Student: The target is a CHAP domain-containing protein from Alphaproteobacteria, possibly just one domain: MPFARRASGIQIYGDANTWWRQADGRYPRSNSPAPGSVLAMRGYNDPGRGHVAVVTEVVSSRVIRVDHANWLNSGEISVNVPIMDVSPANDWSEVRVWHIPGGHWGGRIYRPHGFIHPFTLHAALS

The starting minibinder has 83 residues: QSIRLTMTKPKGNTIVITVPVDRPPSESEFRAMFREARKRAKAAAGGDDDEDFFADDDGPGSLAAQRMRMLWKFYRRERAKLQ

Predicted starting complex, target first:
């Protein structure tokens, strides 16, 4: 996950599948994309797997672009990759990822947890 | 008695808002408080051009509206711990 840390500034360590729960209470989490936020996704049919991608652009209500590493399991960095929200409610709960080698939308539907935002929240009684 | 909420970028600017706990604001009142806190933070940053963090547009779907709702949810969670 070093790429996602460097690109986002979010200081979470460990496997991608742990980022969503580690963010709770440290970085805000939402269902809405924003430039600089990290999309945290569950693995396709594999709860022990996960993936994180840094949002570079919100193109429309249903399309974002991301930078991410190792999506094709070859150690690669992929830049400005489209991701499309295909959920009925437009809540980013179901997405398809553009498949760069084939030049088409990937056939798998992934189920993100949501977006982690690169700022910390703190509260103190006064 | 109040809760002081801080929203901070990793190496950057900070928005601070102080919210009463014994007379909690409505969401619309909280939105106004956040708007004022954002203005104060922008002024304190001395011309820092962090346009996304200090975005003035707070209409539906905007970045400022998203941040306000995140901070509102955080405030409610922190206030609930006091009960």
């Amino acid at each position: 996950m070093p790429f996602a840390r460097r690109a986002s500034g979010i200081q979470i360590y460990g496997d991608a599948n742990t980022w969503w729960r580690q963010a709770d209470g440290r970085y805000p989490r939402s269902n809405s994309p924003a430039p600089g936020s990290v999309l945290a996704m569950r693995g396709y049919n594999d709860p022990g797997r996960g993936h994180v991608a840094v949002v570079t652009e919100v193109v429309s209500s249903r399309v974002i672009r991301v930078d991410h590493a190792n999506w094709l399991n070859s150690g690669e960095i992929s830049v400005n990759v489209p991701i499309m929200d295909v959920s009925p409610a437009n809540d980013w709960s179901e997405v398809r990822v553009w498949h760069i080698p084939g030049g088409h939308w990937g056939g798998r539907i992934y189920r993100p947890h949501g977006f982690i935002h690169p700022f910390t929240l703190h509260a103190a009684l006064s | 008695q109040s809760i002081r909420l801080t929203m901070t970028k990793p190496k950057g600017n900070t928005i601070v808002i102080t919210v009463p706990v014994d007379r909690p604001p409505s969401e619309s009142e909280f939105r106004a408080m956040f708007r004022e806190a954002r203005k104060r933070a922008k002024a304190a940053a001395g011309g820092d051009d962090d346009e996304d963090f200090f975005a003035d547009d707070d209409g539906p779907g905007s970045l400022a509206a998203q941040r306000m709702r995140m901070l509102w949810k955080f405030y409610r969670r922190e206030r609930a711990k006091l009960q």

Where do they meet?

Tutor: The binder's first strand pairs with target Thr120 to Ser126. Its second helix lays Met70 against target Pro28, His117 and Phe119, and Phe74 against target Leu121, His122 and Ala123. All structures and effects here are computed, with no experimental confirmation. Residues are the binder's unless marked as the target's.

Student: Each step modifies the best design so far, the template. What does p.Leu63Ala do?

Tutor: It is predicted to be beneficial and becomes the template. Loop residue Leu63 rests on target Ala34 and Pro35, whereas alanine only grazes the former. Gln66 gains a hydrogen bond to target Ser30, so a smaller neighbour may let it settle.

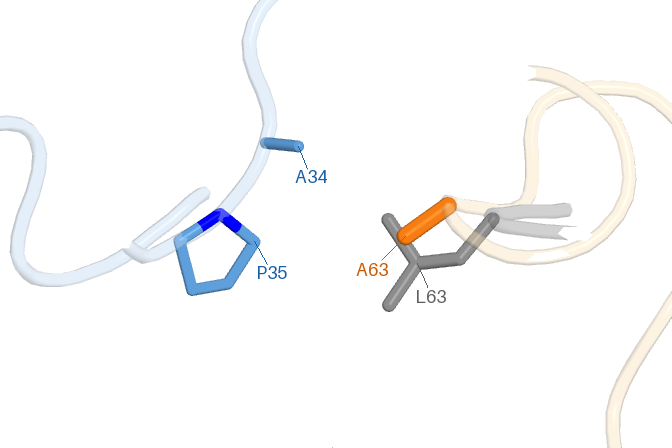
The substitution p.Leu63Ala, old side chain gray and new orange, with target Ala34 and Pro35 in blue. Only one of the repeated predictions is pictured each time, with dashes for its possible hydrogen bonds; some don't hold up in repeat predictions, and the text doesn't count them.

Student: And p.Arg4Ser/p.Met7Phe/p.Phe74Leu?

Tutor: It scores far below the template. Both strand positions keep their partners, but Leu74 retains only target Ala123, and Gln66 loses its new bond. No single substitution can be blamed.

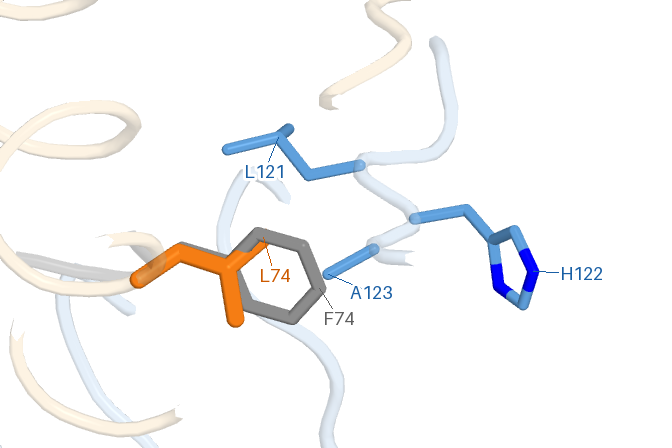
Overlaid poses for p.Phe74Leu, with target Leu121, His122 and Ala123.

Student: What about p.Gln1Met/p.Glu78Arg?

Tutor: Predicted affinity is much lower. Gln1 hardly engages the target and Glu78 lies against target Ala123, but the variant has no reliable placement, leaving the cause unclear.

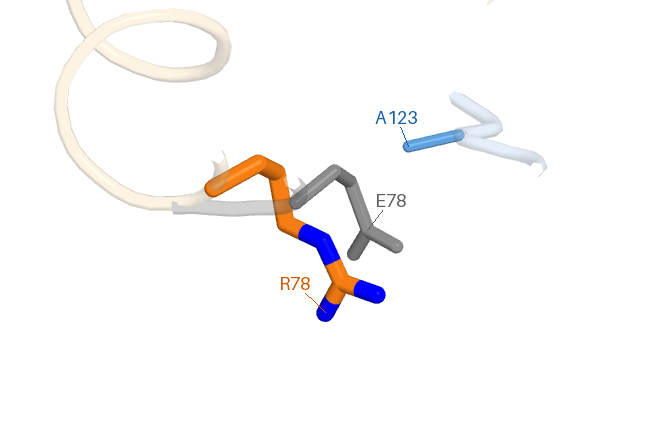
View of p.Glu78Arg with target Ala123.

Student: How does p.Ser2Asp/p.Met70Arg/p.Phe74Asn fare?

Tutor: It is predicted to be strongly deleterious, again without a dependable pose. Making two hydrophobic helix residues charged or polar plausibly spoils their packing.

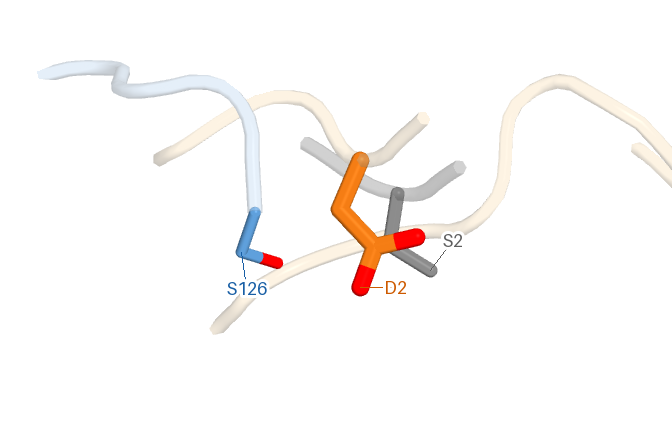
The substitution p.Ser2Asp on the earlier pose, beside target Ser126.

Student: And p.Arg4Thr/p.Met70Tyr/p.Glu78Leu?

Tutor: This step scores far below the template, and its placement is uncertain. A rigid tyrosine ring may not fit where flexible methionine does, though that change isn't isolated.

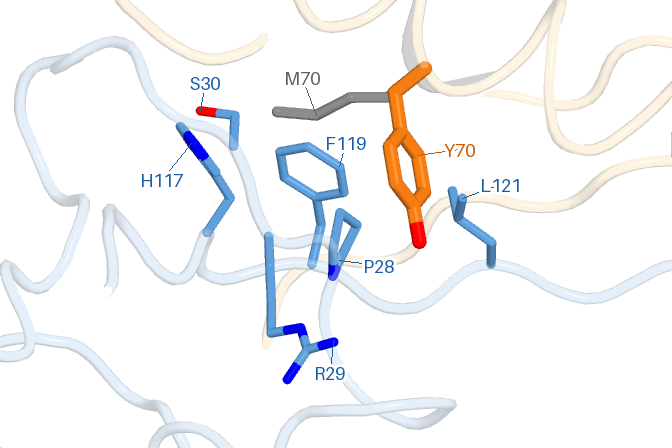
The substitution p.Met70Tyr on the earlier pose, near target Pro28, His117 and Phe119.

Student: What comes of p.Thr6Leu/p.Lys9Gly?

Tutor: Predicted affinity is higher, and both substitutions carry forward. Leu6 keeps the backbone bond to target His122 and adds packing against it, which may explain the gain. Position 9 only brushes target Pro118 and Phe119 either way.

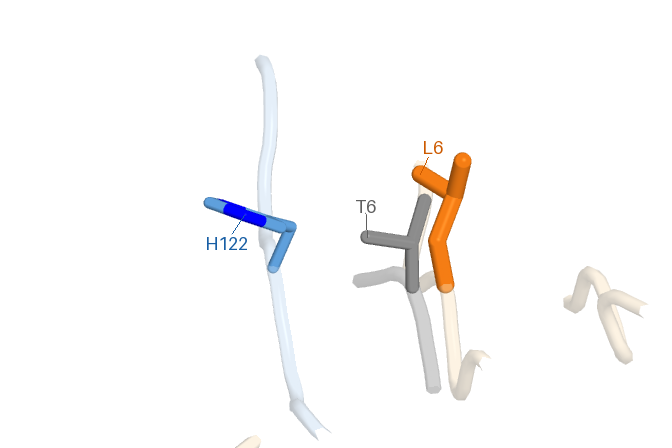
View of p.Thr6Leu with target His122.

Student: And p.Ile17Val/p.Gln66Phe/p.Lys73Gln?

Tutor: It scores above the template and replaces it. The pose shifts as helix position 66 trades hydrogen bonds to target Ser30, Ser32 and Pro33 for packing against target Ala7, Gly36 and Val54, a nonpolar patch that plausibly suits phenylalanine. Gln73 bonds to the backbone of target Thr56, whereas lysine has no steady partner. Position 17 has none before or after. Pro10 now meets target Tyr27, Asp52 meets target Gln11, and Pro60's backbone bonds to target Arg6. The credit can't be divided among the three.

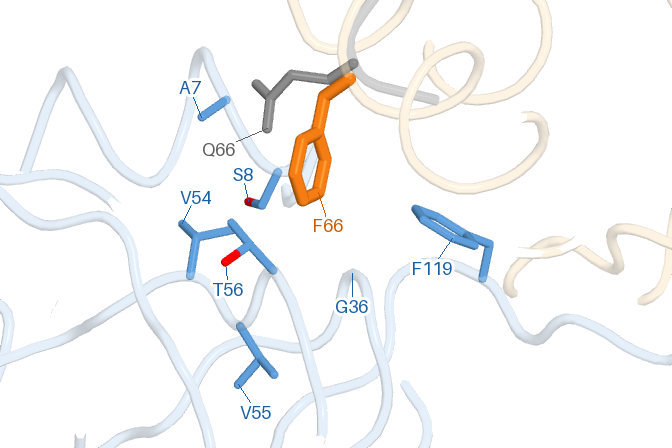
Overlaid poses for p.Gln66Phe, with target Ala7, Gly36 and Val54.

Student: What about p.Met70Ile/p.Glu78Val?

Tutor: It is predicted to be deleterious. Ile70 keeps target Pro35, Thr56 and Phe119 but loses target Gly36, while Val78 still touches target Ala123. Gln73's bond disappears. Both new side chains are beta-branched, which may suit the helix poorly.

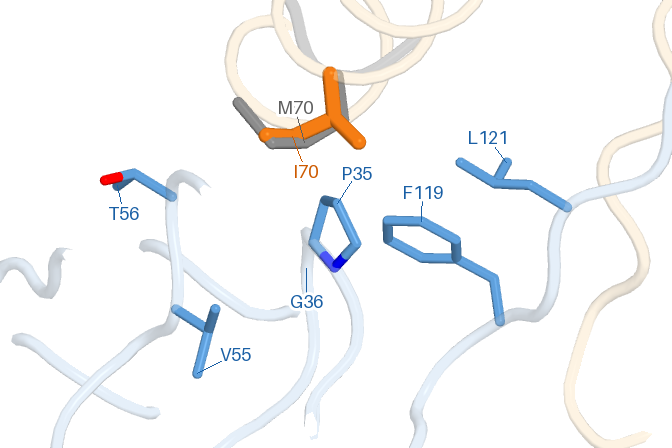
View of p.Met70Ile with target Pro35, Gly36, Thr56 and Phe119.

Student: And p.Phe74Leu/p.Arg77Met?

Tutor: Predicted affinity is far lower. Arg77's salt bridge to target Glu57 is gone, and the binder sits differently, with Leu74 on target Val54 and Asp67, and Met77 on target Trp19. The charge pair may help position the helix.

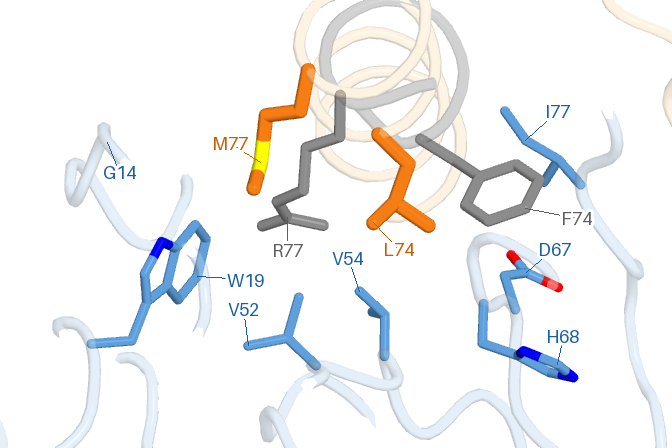
Overlaid poses for p.Phe74Leu/p.Arg77Met, with target Trp19, Val54 and Asp67.

Student: What does p.Pro10Leu do?

Tutor: It scores far below the template. Leucine keeps target Tyr27 and adds target Pro28, yet Asp52's packing and the Pro60 and Gln73 bonds are lost. A longer side chain in this loop may nudge the whole binder.

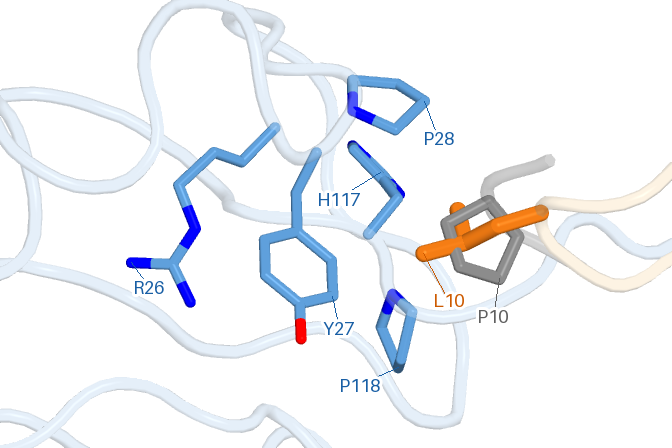
View of p.Pro10Leu with target Tyr27 and Pro28.

Student: And p.Gln1Val/p.Pro10Val/p.Phe74Leu?

Tutor: It is predicted to be neutral, so the template stays. Val1 remains peripheral, Val10 touches target Tyr27 and Pro118, and Leu74 keeps only target Ala123. Unless these effects cancel, position 10 accepts a compact replacement, and Leu74 alone is unlikely to explain the earlier drops.

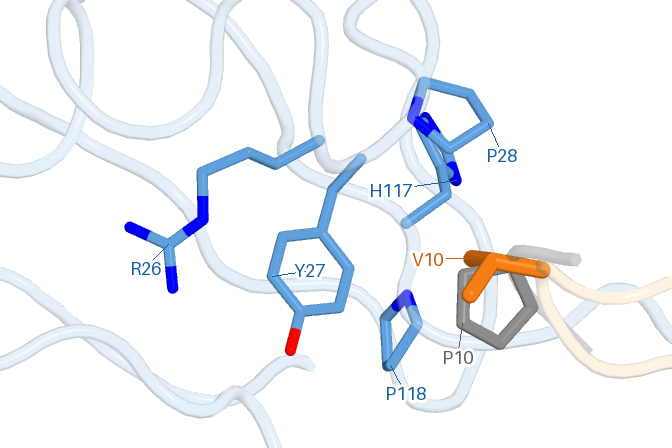
View of p.Pro10Val with target Tyr27 and Pro118.

Student: How about p.Leu6Ile/p.Ala63Lys?

Tutor: Predicted affinity is much lower. Ile6 preserves the contacts with target His122. Lys63 exchanges alanine's backbone bond to target Arg6 for packing against target Gly9, and the Pro60 and Gln73 bonds vanish, making the loop the likelier cause.

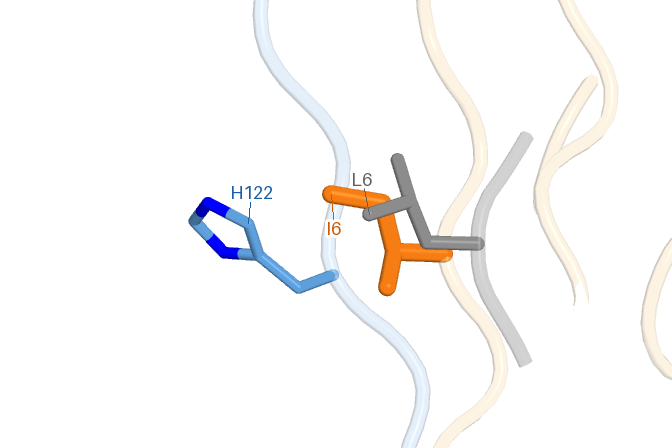
View of p.Leu6Ile with target His122.

Student: And p.Gly61Leu?

Tutor: It scores below the template. Positions 60 and 61 both lose their backbone bonds to target Arg6, and leucine finds no steady partner. Glycine probably permits a loop shape that larger residues resist.

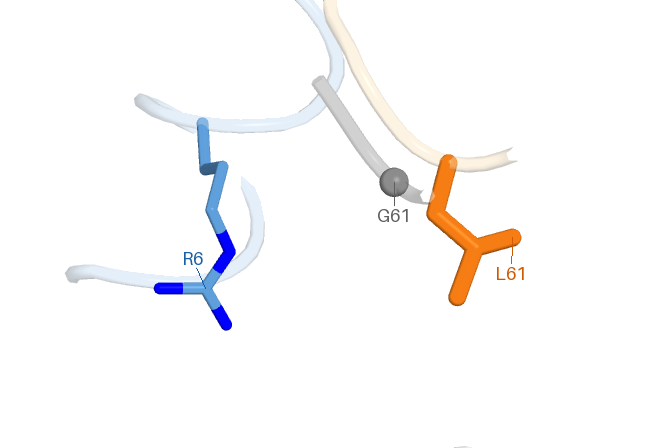
View of p.Gly61Leu with target Arg6.

Student: What happens with p.Gly61Ile/p.Ser62Gln/p.Phe74Met?

Tutor: It is predicted to be strongly deleterious. The pose shifts, and although Gln62 reaches target Ser30 and Asn31, Ile61 loses target Arg6 and Met74 leaves the target strand. The new contacts apparently don't compensate.

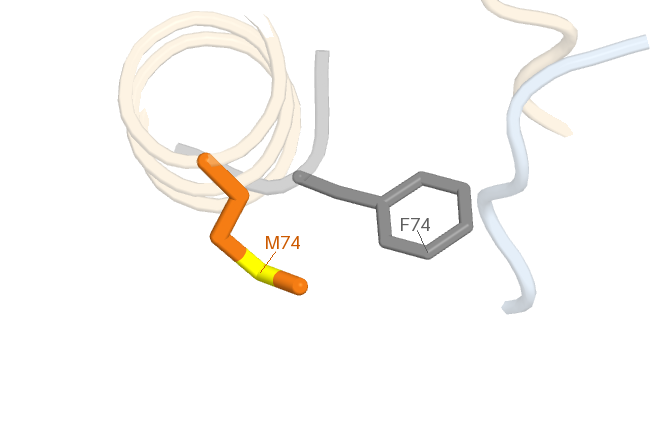
Overlaid poses for p.Phe74Met, with no target residue near enough to draw.

Student: And p.Thr8His?

Tutor: Predicted affinity is lower. Histidine packs broadly, including against target Tyr27 and Phe119, but its backbone pairs with target Pro118 instead of Thr120. Arg4 likewise slides from target Ala124 to His122, and Ser2 and Leu6 lose their pairings. The slipped register seems to outweigh the added packing.

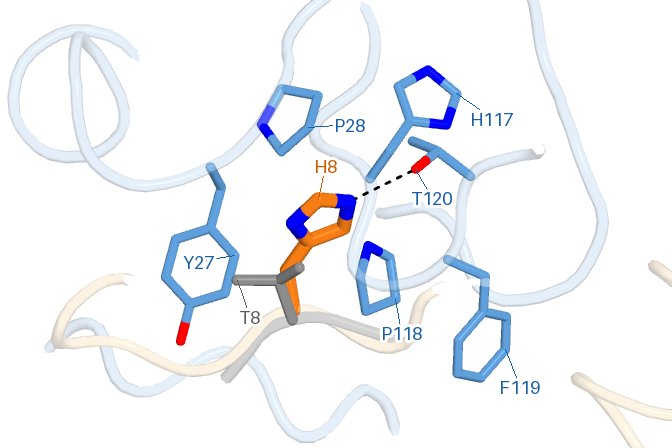
Overlaid poses for p.Thr8His, with target Tyr27, Pro118, Phe119 and Thr120.

Student: What about p.Arg67Lys/p.Glu78Ala?

Tutor: This step scores below the template. Lys67 still lies against target Phe119, while Ala78 scarcely reaches target Ala123. Shorter side chains may cover the target strand less well.

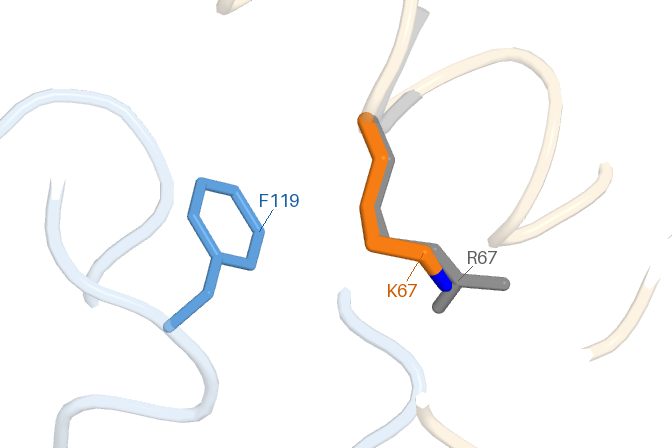
View of p.Arg67Lys with target Phe119.

Student: And p.Leu6Ser/p.Gly61Asn/p.Ala63Lys?

Tutor: It is predicted to be strongly deleterious. Ser6 keeps the backbone bond to target His122 but loses the packing. In a shifted pose, the loop's bonds to target Arg6 disappear and Lys63 meets target Pro35. Either loss could contribute.

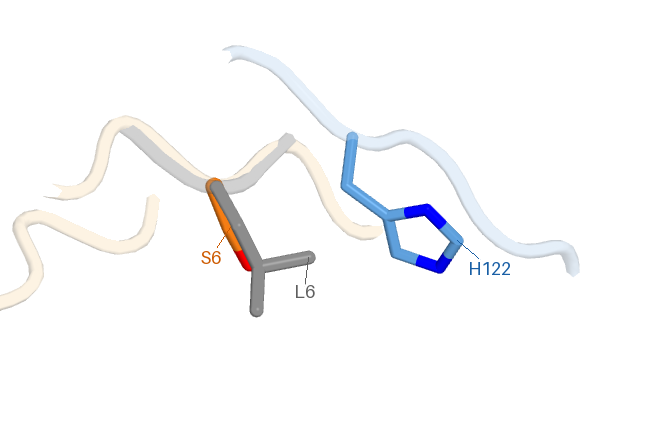
Overlaid poses for p.Leu6Ser, with target His122.

Student: How does p.Gly9Lys/p.Asp52Gln/p.Ala63Lys fare?

Tutor: It scores below the template. Position 9 stays marginal and Gln52 turns packing against target Gln11 into a hydrogen bond, but positions 60 and 63 lose their bonds to target Arg6. Lys63 is again a suspect, though never isolated.

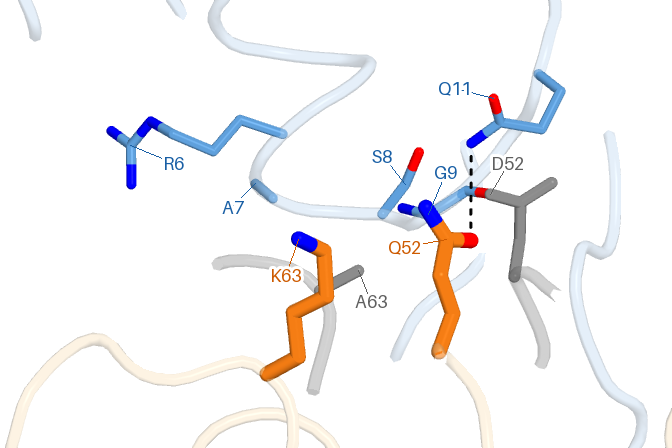
View of p.Asp52Gln/p.Ala63Lys with target Arg6 and Gln11.

Student: And p.Arg4Lys/p.Leu71Pro?

Tutor: Predicted affinity is far lower. Lys4 still pairs with target Ala124 but no longer packs against target Ser126. Position 71 only skims target Leu121 either way, yet proline may distort the helix, consistent with the loss of Gln73's bond.

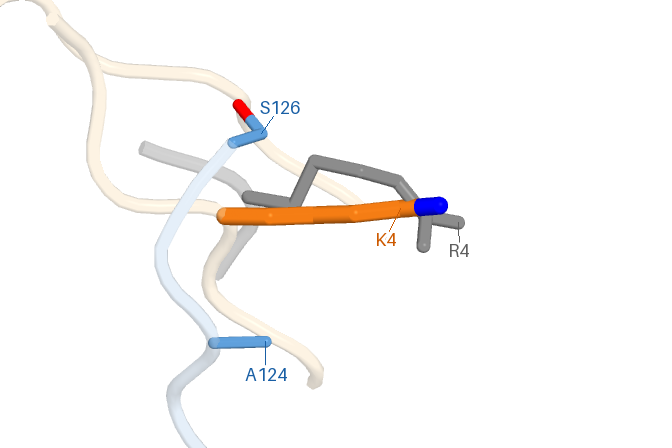
View of p.Arg4Lys with target Ala124 and Ser126.

Student: Which design is best overall?

Tutor: The one carrying p.Thr6Leu/p.Lys9Gly/p.Ile17Val/p.Leu63Ala/p.Gln66Phe/p.Lys73Gln. It scores far above the start, with a confidently predicted interface: QSIRLLMTGPKGNTIVVTVPVDRPPSESEFRAMFREARKRAKAAAGGDDDEDFFADDDGPGSAAAFRMRMLWQFYRRERAKLQ

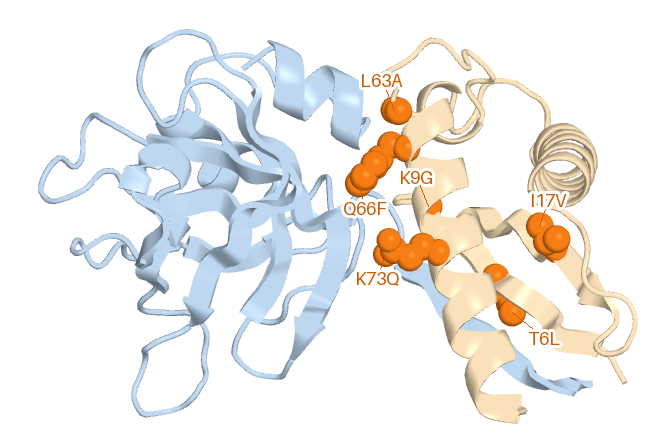
The final complex, target pale blue and binder pale orange, with substituted side chains as orange spheres.

Student: What does this target want from a binder?

Tutor: The predictions favor a strand held in register, with Ser2, Arg4, Leu6 and Thr8 pairing with target Ser126, Ala124, His122 and Thr120 respectively. Hydrophobic side chains add packing, Leu6 against target His122 and Met7 against target Phe119 and Leu121. Position 10 appears to need something compact beside target Tyr27, and small Gly61 and Ala63 accompany Pro60 in offering backbone bonds to target Arg6.

On the helix, they favor nonpolar Phe66 near target Val54, flexible Met70 by target Pro35 and Phe119, and hydrophobic Phe74 on the target strand, where leucine seems tolerable in one combination. Long Arg67 and Glu78 cover that strand too. Gln73 bonds to target Thr56, while Arg69 and Arg77 supply positive charges for target Asp67 and Glu57.

They disfavor leucine at 10, histidine at 8 and bulk at 61. On the weaker evidence of combined substitutions, they also argue against lysine at 63, proline within the helix, and replacing Met70, Arg77 or Glu78.